Mutational analysis of a nanobody designed against a methylated-DNA-protein-cysteine methyltransferase related protein

The target was a methylated-DNA-protein-cysteine methyltransferase related protein, modelled with this sequence: MEKPDSEPGEVPKHAAPSQPTASQTERCTALYAALAQVPAGCVVSYGELAAHAGLGRAARWVGRILSQLPDGTTLPWHRVICAGGRLGLPTGSHAGAEQRCRLRDEGVPVHNDRVDMPRYGWRPTEHSG

The site was a helical face and its neighbouring loops. The starting binder was a nanobody, numbered here sequentially rather than by an antibody scheme: QVKLEESGGGLVQAGGSLRLSCAASGRTFGIDSMGWFRQTPGKERELVAAISISDGSTHYADSVKGRFTISRDNAKSTVYLQMNSLKPEDTAVYYCAAIDLPGAHVYWGPGTQVTVSS

Structure prediction before any mutation:
Amino acid sequence: MEKPDSEPGEVPKHAAPSQPTASQTERCTALYAALAQVPAGCVVSYGELAAHAGLGRAARWVGRILSQLPDGTTLPWHRVICAGGRLGLPTGSHAGAEQRCRLRDEGVPVHNDRVDMPRYGWRPTEHSG
Amino acid sequence: QVKLEESGGGLVQAGGSLRLSCAASGRTFGIDSMGWFRQTPGKERELVAAISISDGSTHYADSVKGRFTISRDNAKSTVYLQMNSLKPEDTAVYYCAAIDLPGAHVYWGPGTQVTVSS
């Protein structure tokens, strides 16, 4: 199974664009809805999140959108990590430090920039209820 | 805070129809879109239909196109999902969602069960 070698981006929060397109509005709606469902104490990869949102193979696009989230968001972007459990945001960056802090506060250990995906990976609907 | 109240779920025979309603109340001025999601046993929660509050454009999952119609009232505080030609595979818990895109926040309803019997 190939894994994209996407570089984790710095998370610069820019001023909102003047208006979203209808296509972007629909895709962001699905992404935000899927992300809002990821519970504290769990993590999900960019690609898995895209799949849960019904967006197909869109890990790079997800990463770009998450990097643009406004300050003060209640969406749990910190719960999104690279495939295989690696944290893509650098420890020395503001966003990377925040991500690690919030994950640890939620009881998700981070060791050597990795999370134990078998234990902490989010599996929505793996059970019937 | 935005609160969502769903209604209209229930038991219906295959080939029948139901209309779901979702009333939004509270601080709704920042909501950019509303939609319906459903969760079937053993599956992930999936988008069924969405409507943009600003221009009324709609989006549907392929599995419901031509059978379901999303709409909203004139006050834009209530969204409906008209479900026609229902199939047993449409059985799910249906959730209303309201999405604040600039604030990056999603509000969910409590969900309503739809059961389609053969």
């Amino acid at each position: 199974m190939e894994k994209p070698d996407s570089e984790p981006g710095e998370v610069p929060k820019h001023a909102a664009p003047s208006q979203p397109t209808a296509s972007q509005t629909e895709r962001c709606t699905a992404l935000y809805a899927a992300l809002a469902q990821v519970p504290a104490g769990c993590v999900v990869s960019y690609g898995e999140l895209a799949a849960h949102a019904g967006l197909g193979r869109a890990a790079r696009w997800v990463g770009r959108i998450l990097s643009q989230l406004p300050d003060g968001t209640t969406l749990p972007w910190h719960r999104v990590i690279c495939a295989g459990g690696r944290l893509g945001l650098p420890t020395g960056s503001h966003a990377g430090a925040e991500q690690r802090c919030r994950l640890r506060d939620e009881g998700v250990p981070v060791h050597n920039d990795r999370v134990d995906m078998p234990r902490y990976g989010w599996r929505p609907t793996e059970h019937s209820g | 805070q935005v609160k969502l109240e769903e209604s209209g779920g229930g038991l219906v025979q295959a080939g029948g129809s139901l209309r779901l309603s979702c009333a939004a109340s509270g601080r709704t001025f920042g909501i950019d879109s509303m939609g319906w999601f459903r969760q079937t046993p053993g599956k992930e929660r999936e988008l069924v239909a969405a409507i943009s509050i600003s221009d009324g454009s709609t989006h549907y999952a392929d599995s419901v196109k031509g059978r379901f119609t999303i709409s909203r009232d004139n006050a834009k505080s209530t969204v409906y999902l008209q479900m026609n030609s229902l199939k047993p595979e449409d059985t799910a818990v249906y959730y209303c969602a309201a999405i604040d895109l600039p604030g990056a926040h999603v509000y969910w309803g409590p969900g309503t069960q739809v059961t389609v019997s053969s």

The target's helical face ran from T25 to Q37, with Y32 lying beside a loop spanning L69 to L75. The starting binder's CDR3 touched both helix and loop, CDR1 and CDR2 reached target T29 and E26, and framework residues met target A33, Q37, H52 and P124. All structures and effects on binding reported here came from computation, not experiment. Each variant was made from, and compared with, the best binder so far, called the template.

The binder mutation L101->A in CDR3 reduced predicted binding. The leucine had rested against target T25, C28 and Y32, and with alanine the binder could not be placed reliably. A methyl group was probably too short to cover this patch.

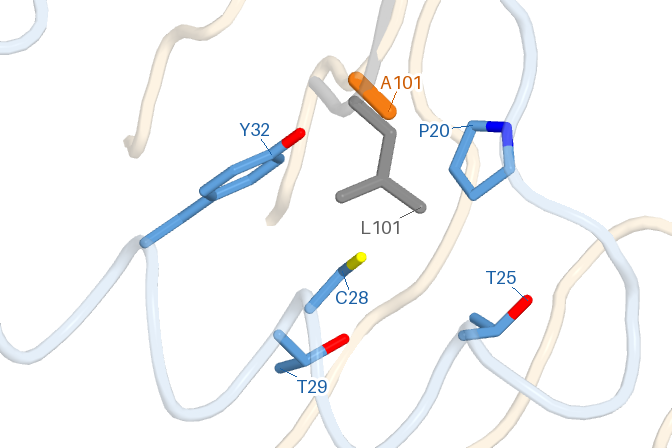
L101->A beside target T25, C28 and Y32, with the old side chain in gray, the new one in orange and target residues in blue. In every panel, a dashed line is a polar contact in that particular model; the text counts only contacts that most of the models share.

S33->Q in CDR1, combined with I99->T in CDR3, was disfavored by the calculation. Both original residues met target T29, the serine through a hydrogen bond and the isoleucine through packing. The variant gave no dependable complex, and the two effects could not be separated.

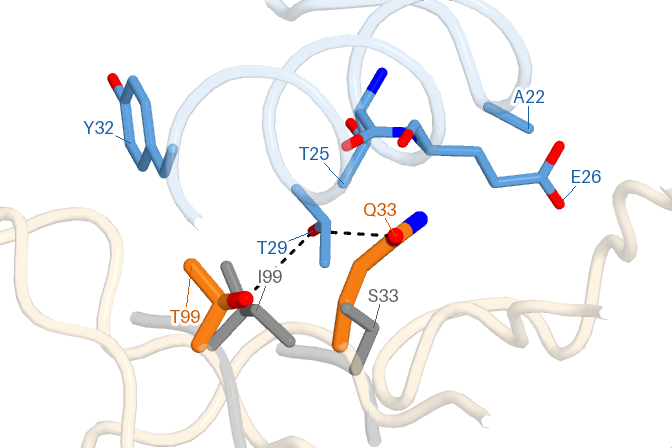
S33->Q and I99->T near target T25, E26, T29 and Y32.

With L101->S and V106->Y in CDR3, predicted affinity decreased. Both template residues had made nonpolar contact with target Y32, and the valine also touched target A36. The new binding mode was uncertain, but a small polar serine may have given up packing, or the tyrosine may have crowded the helix.

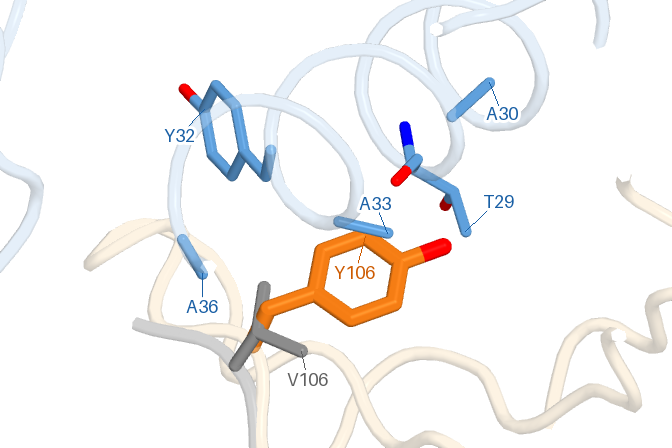
V106->Y, laid onto the template's pose, near target Y32, A33 and A36.

A104->S made the nanobody less likely to bind, by the model. This CDR3 alanine had nestled among target Y32, P70 and L75 while its backbone hydrogen-bonded to target T73. The variant had no well-defined placement, possibly because a hydroxyl suited these largely nonpolar neighbours poorly.

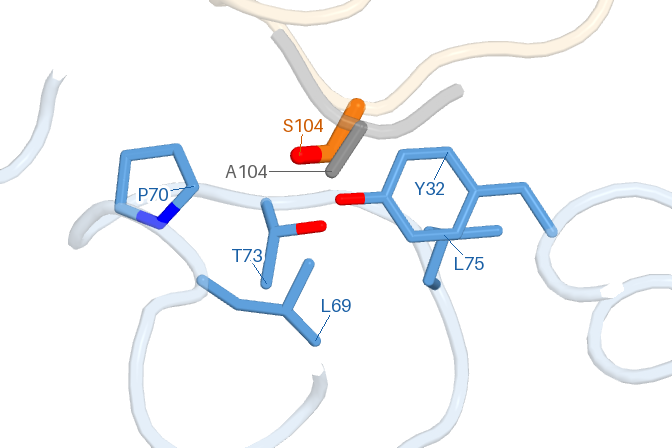
A104->S among target Y32, P70, T73 and L75.

With L101->R and A104->G, predicted affinity increased, and this variant replaced the starting design as the template. The arginine left the helix and only grazed target P70, D71 and G72. The glycine gave up the alanine's contacts but formed a main-chain hydrogen bond with the backbone of target T74, while binder G103 took over the bond to target T73. Removing the methyl group may have let the two backbones pair, although neither mutation was tested alone.

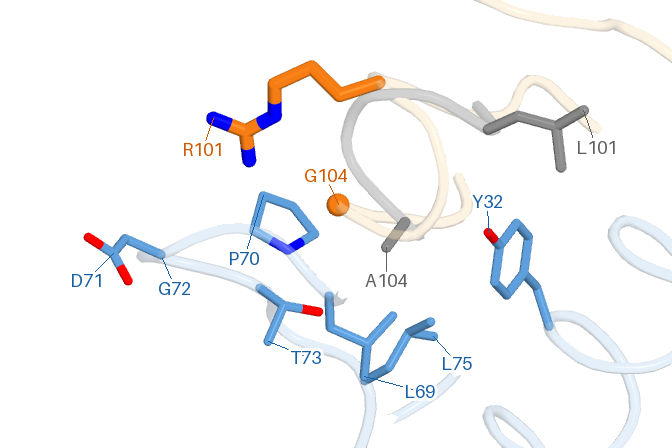
L101->R and A104->G beside target Y32, P70, D71, G72 and T73.

R101->F improved predicted binding and was carried forward. The phenylalanine lay against target P20, T25, C28, T29 and Y32, and its backbone hydrogen-bonded to that tyrosine. Binder H105 gained packing with target T73, while binder G103 lost its bond there. The aromatic ring appeared to fill the patch that the charged arginine had left vacant.

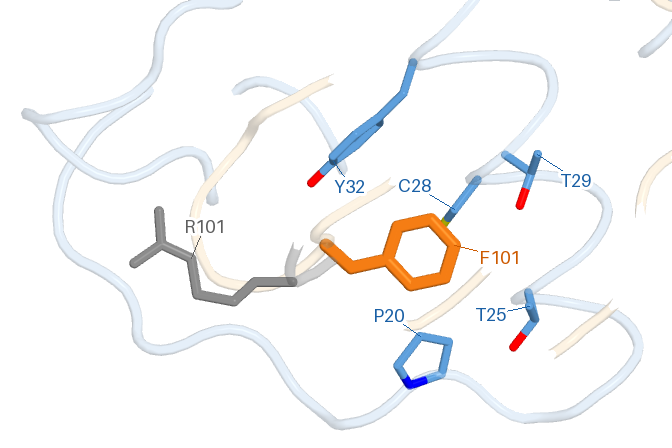
R101->F, with the previous binder laid onto the new pose, near target P20, T25, C28, T29 and Y32.

The pair F101->L and G103->E was strongly disfavored by the calculation, and no reliable complex emerged. Leucine removed the ring from the helix, and glutamate added bulk and charge where glycine had skimmed target P70, G72 and T73. Either could have been responsible.

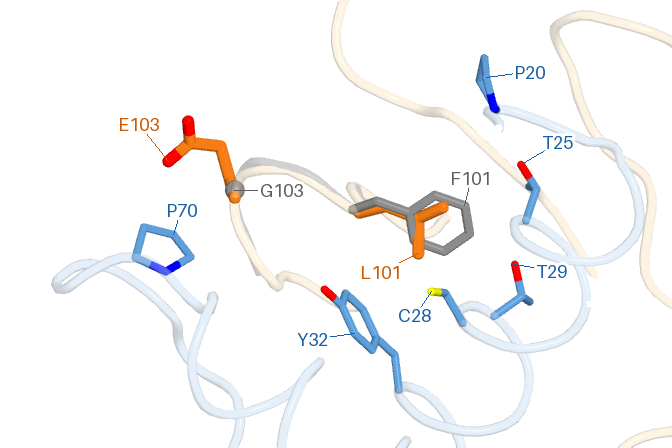
F101->L and G103->E near target T25, C28, Y32 and P70.

G104->Q greatly reduced predicted binding. The glycine's backbone had hydrogen-bonded to target T73 and T74, whereas the variant could not be positioned with confidence. There was probably too little room for glutamine where the two loops met.

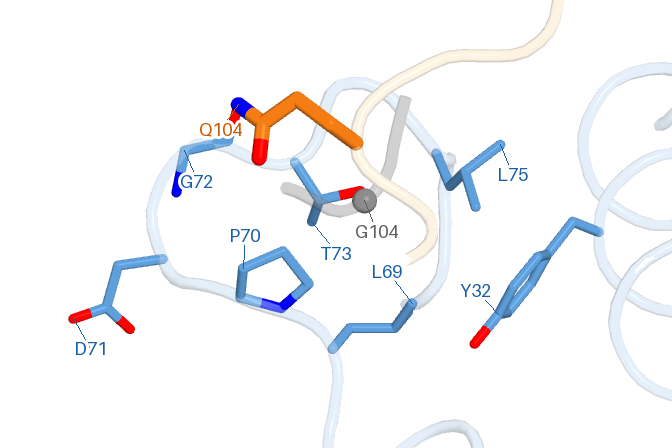
G104->Q beside target Y32, P70, T73 and L75.

When S33->K was combined with I99->L, predicted affinity decreased sharply. The serine had hydrogen-bonded to target T29, and the isoleucine had touched target T29 and Y32. The variant's contacts were unresolved, but a long charged lysine or a differently branched leucine may have fitted poorly against the helix.

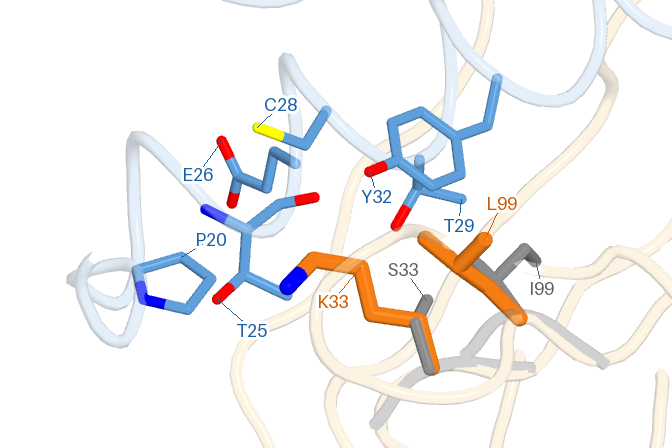
S33->K and I99->L, laid onto the template's pose, near target E26, T29 and Y32.

The CDR2 mutations D55->P and S57->Y left the nanobody much less likely to bind, by the model, and without a clear binding mode. The aspartate had no stable target contact and the serine only brushed target A22, so lost contacts did not explain the result.

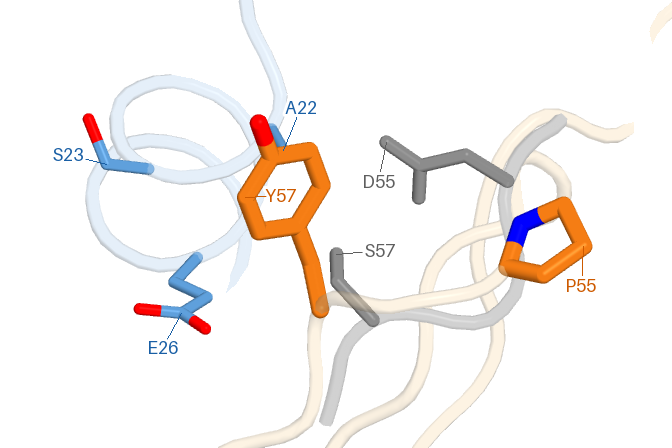
D55->P and S57->Y, laid onto the template's pose, near target A22, S23 and E26.

H59->M, also in CDR2, was favored by the calculation and entered the template. Both side chains packed against target E26, so the contacts offered no clear reason. Flexible methionine may have conformed better to the glutamate's aliphatic stem.

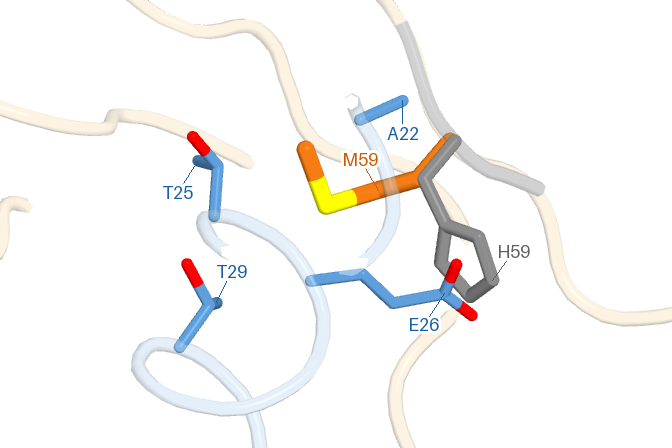
H59->M, with the previous binder laid onto the new pose, near target T25, E26 and T29.

Predicted binding was greatly reduced by D55->T. The threonine reached target A22, where the aspartate had made no lasting contact, but a backbone hydrogen bond that the template now had between binder G104 and target L75 disappeared. The new contact may have come at the expense of CDR3's fit.

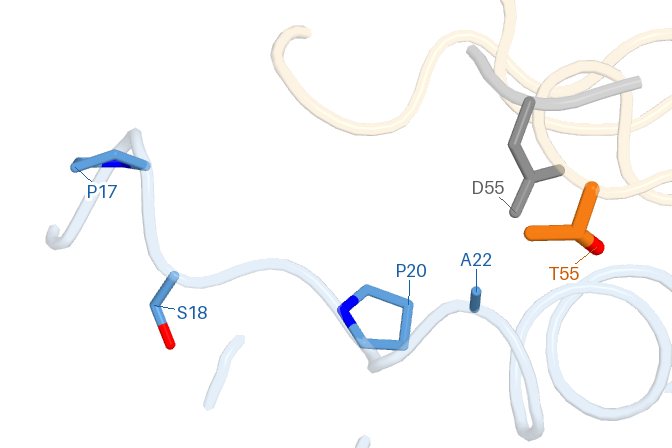
D55->T near target P17, S18, P20 and A22.

F101->Y caused a large decrease in predicted affinity. The tyrosine kept the contacts with target C28 and Y32, touched target P20 and hydrogen-bonded to target Q68, but no longer packed against target T25 and T29. Binder G104 again lost its bond to target L75. Accommodating the hydroxyl seemed to cost more than the new hydrogen bond returned.

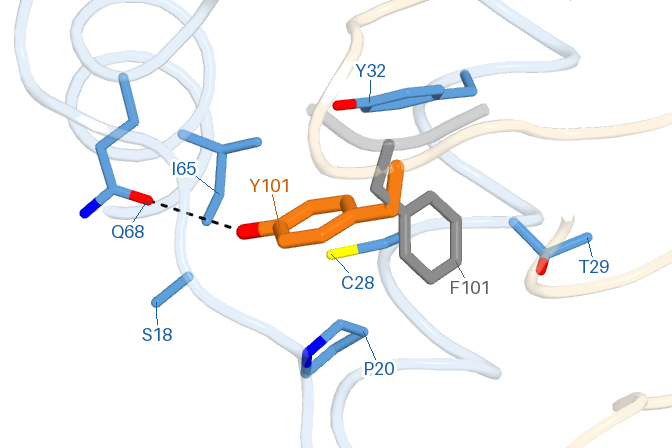
F101->Y among target P20, C28, T29, Y32 and Q68.

The calculation strongly disfavored F29->S in CDR1 together with G104->P. Binder position 29 had no persistent target contact before or after. The proline packed against target Y32, L69, P70 and L75 but made none of the glycine's backbone bonds, consistent with its rigid ring and missing amide hydrogen. The binder shifted, bringing its A50 against target E26 and its M59 against target R27 and L55. Binder F101 lost its hydrogen bond to target Y32, and binder H105 and V106 lost packing with target T73 and A36, respectively.

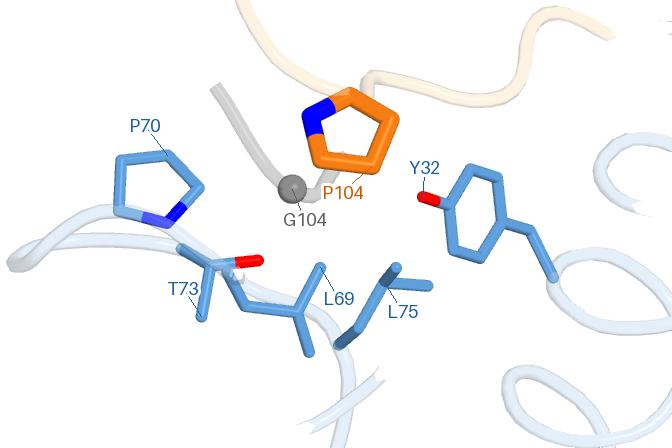
G104->P among target Y32, L69, P70, T73 and L75.

F29->K together with P102->E in CDR3 improved predicted binding, and both were kept. The lysine made no stable target contact, and the glutamate, like the proline, only lightly touched target P70. Framework E44 gained packing with target H52, but the mutated residues' own contacts did not account for the improvement or show which mattered.

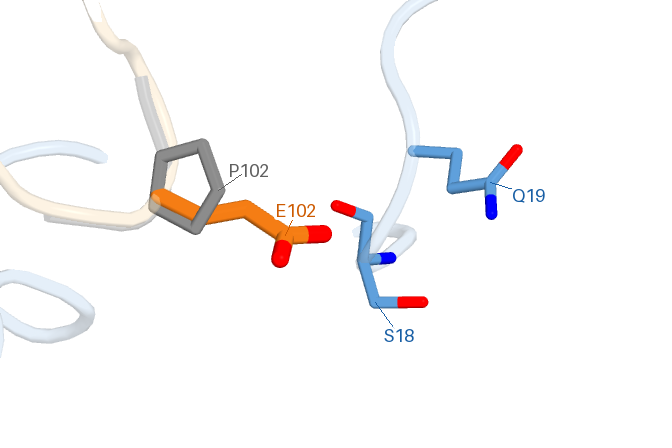
P102->E near target S18 and Q19.

S33->V made the nanobody more likely to bind, by the model, and was retained. The serine's hydrogen bond to target T29 gave way to glancing contacts with target T25 and T29. That bond was apparently dispensable, and a compact nonpolar side chain may have suited the threonines' methyl groups.

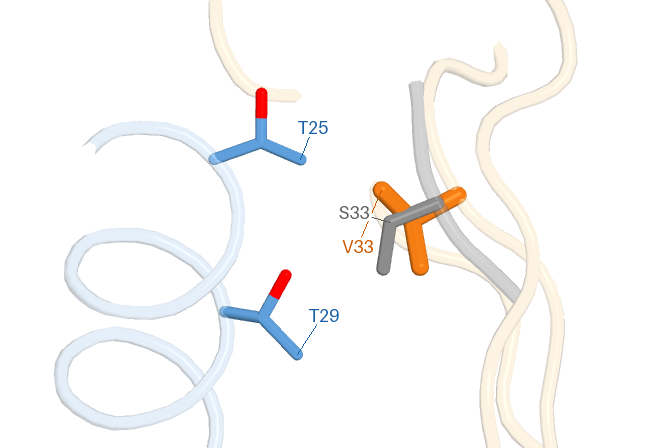
S33->V beside target T25 and T29.

This variant was the best design overall, with predicted binding greatly improved over the start. It carried F29->K, S33->V, H59->M, L101->F, P102->E and A104->G: QVKLEESGGGLVQAGGSLRLSCAASGRTKGIDVMGWFRQTPGKERELVAAISISDGSTMYADSVKGRFTISRDNAKSTVYLQMNSLKPEDTAVYYCAAIDFEGGHVYWGPGTQVTVSS

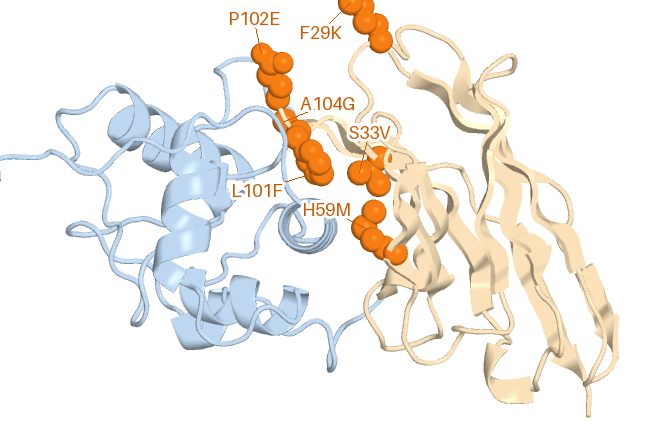
The final complex, with the target in pale blue, the binder in pale orange and side chains that differ from the start as orange spheres.

The final interface was confidently predicted and rested mainly on CDR3. The predictions favored nonpolar cover of the target helix, with binder F101 on target T25, C28, T29 and Y32, flanked by binder I99 and V106. Along the target loop they favored glycine at binder position 104, hydrogen-bonded through its backbone to target T73, T74 and L75, with binder H105 also bonding to target T74. Valine at binder position 33 and methionine at 59 were preferred to the original residues, while framework F37, E44 and R45 met target A33, P124 and Q37, respectively. The predictions disfavored alanine or tyrosine at binder position 101, side chains larger than alanine at 104 and threonine at 55, as well as the double mutants with long polar residues at 33. New contacts were not favored when they came with a loss of backbone pairing between CDR3 and the target loop.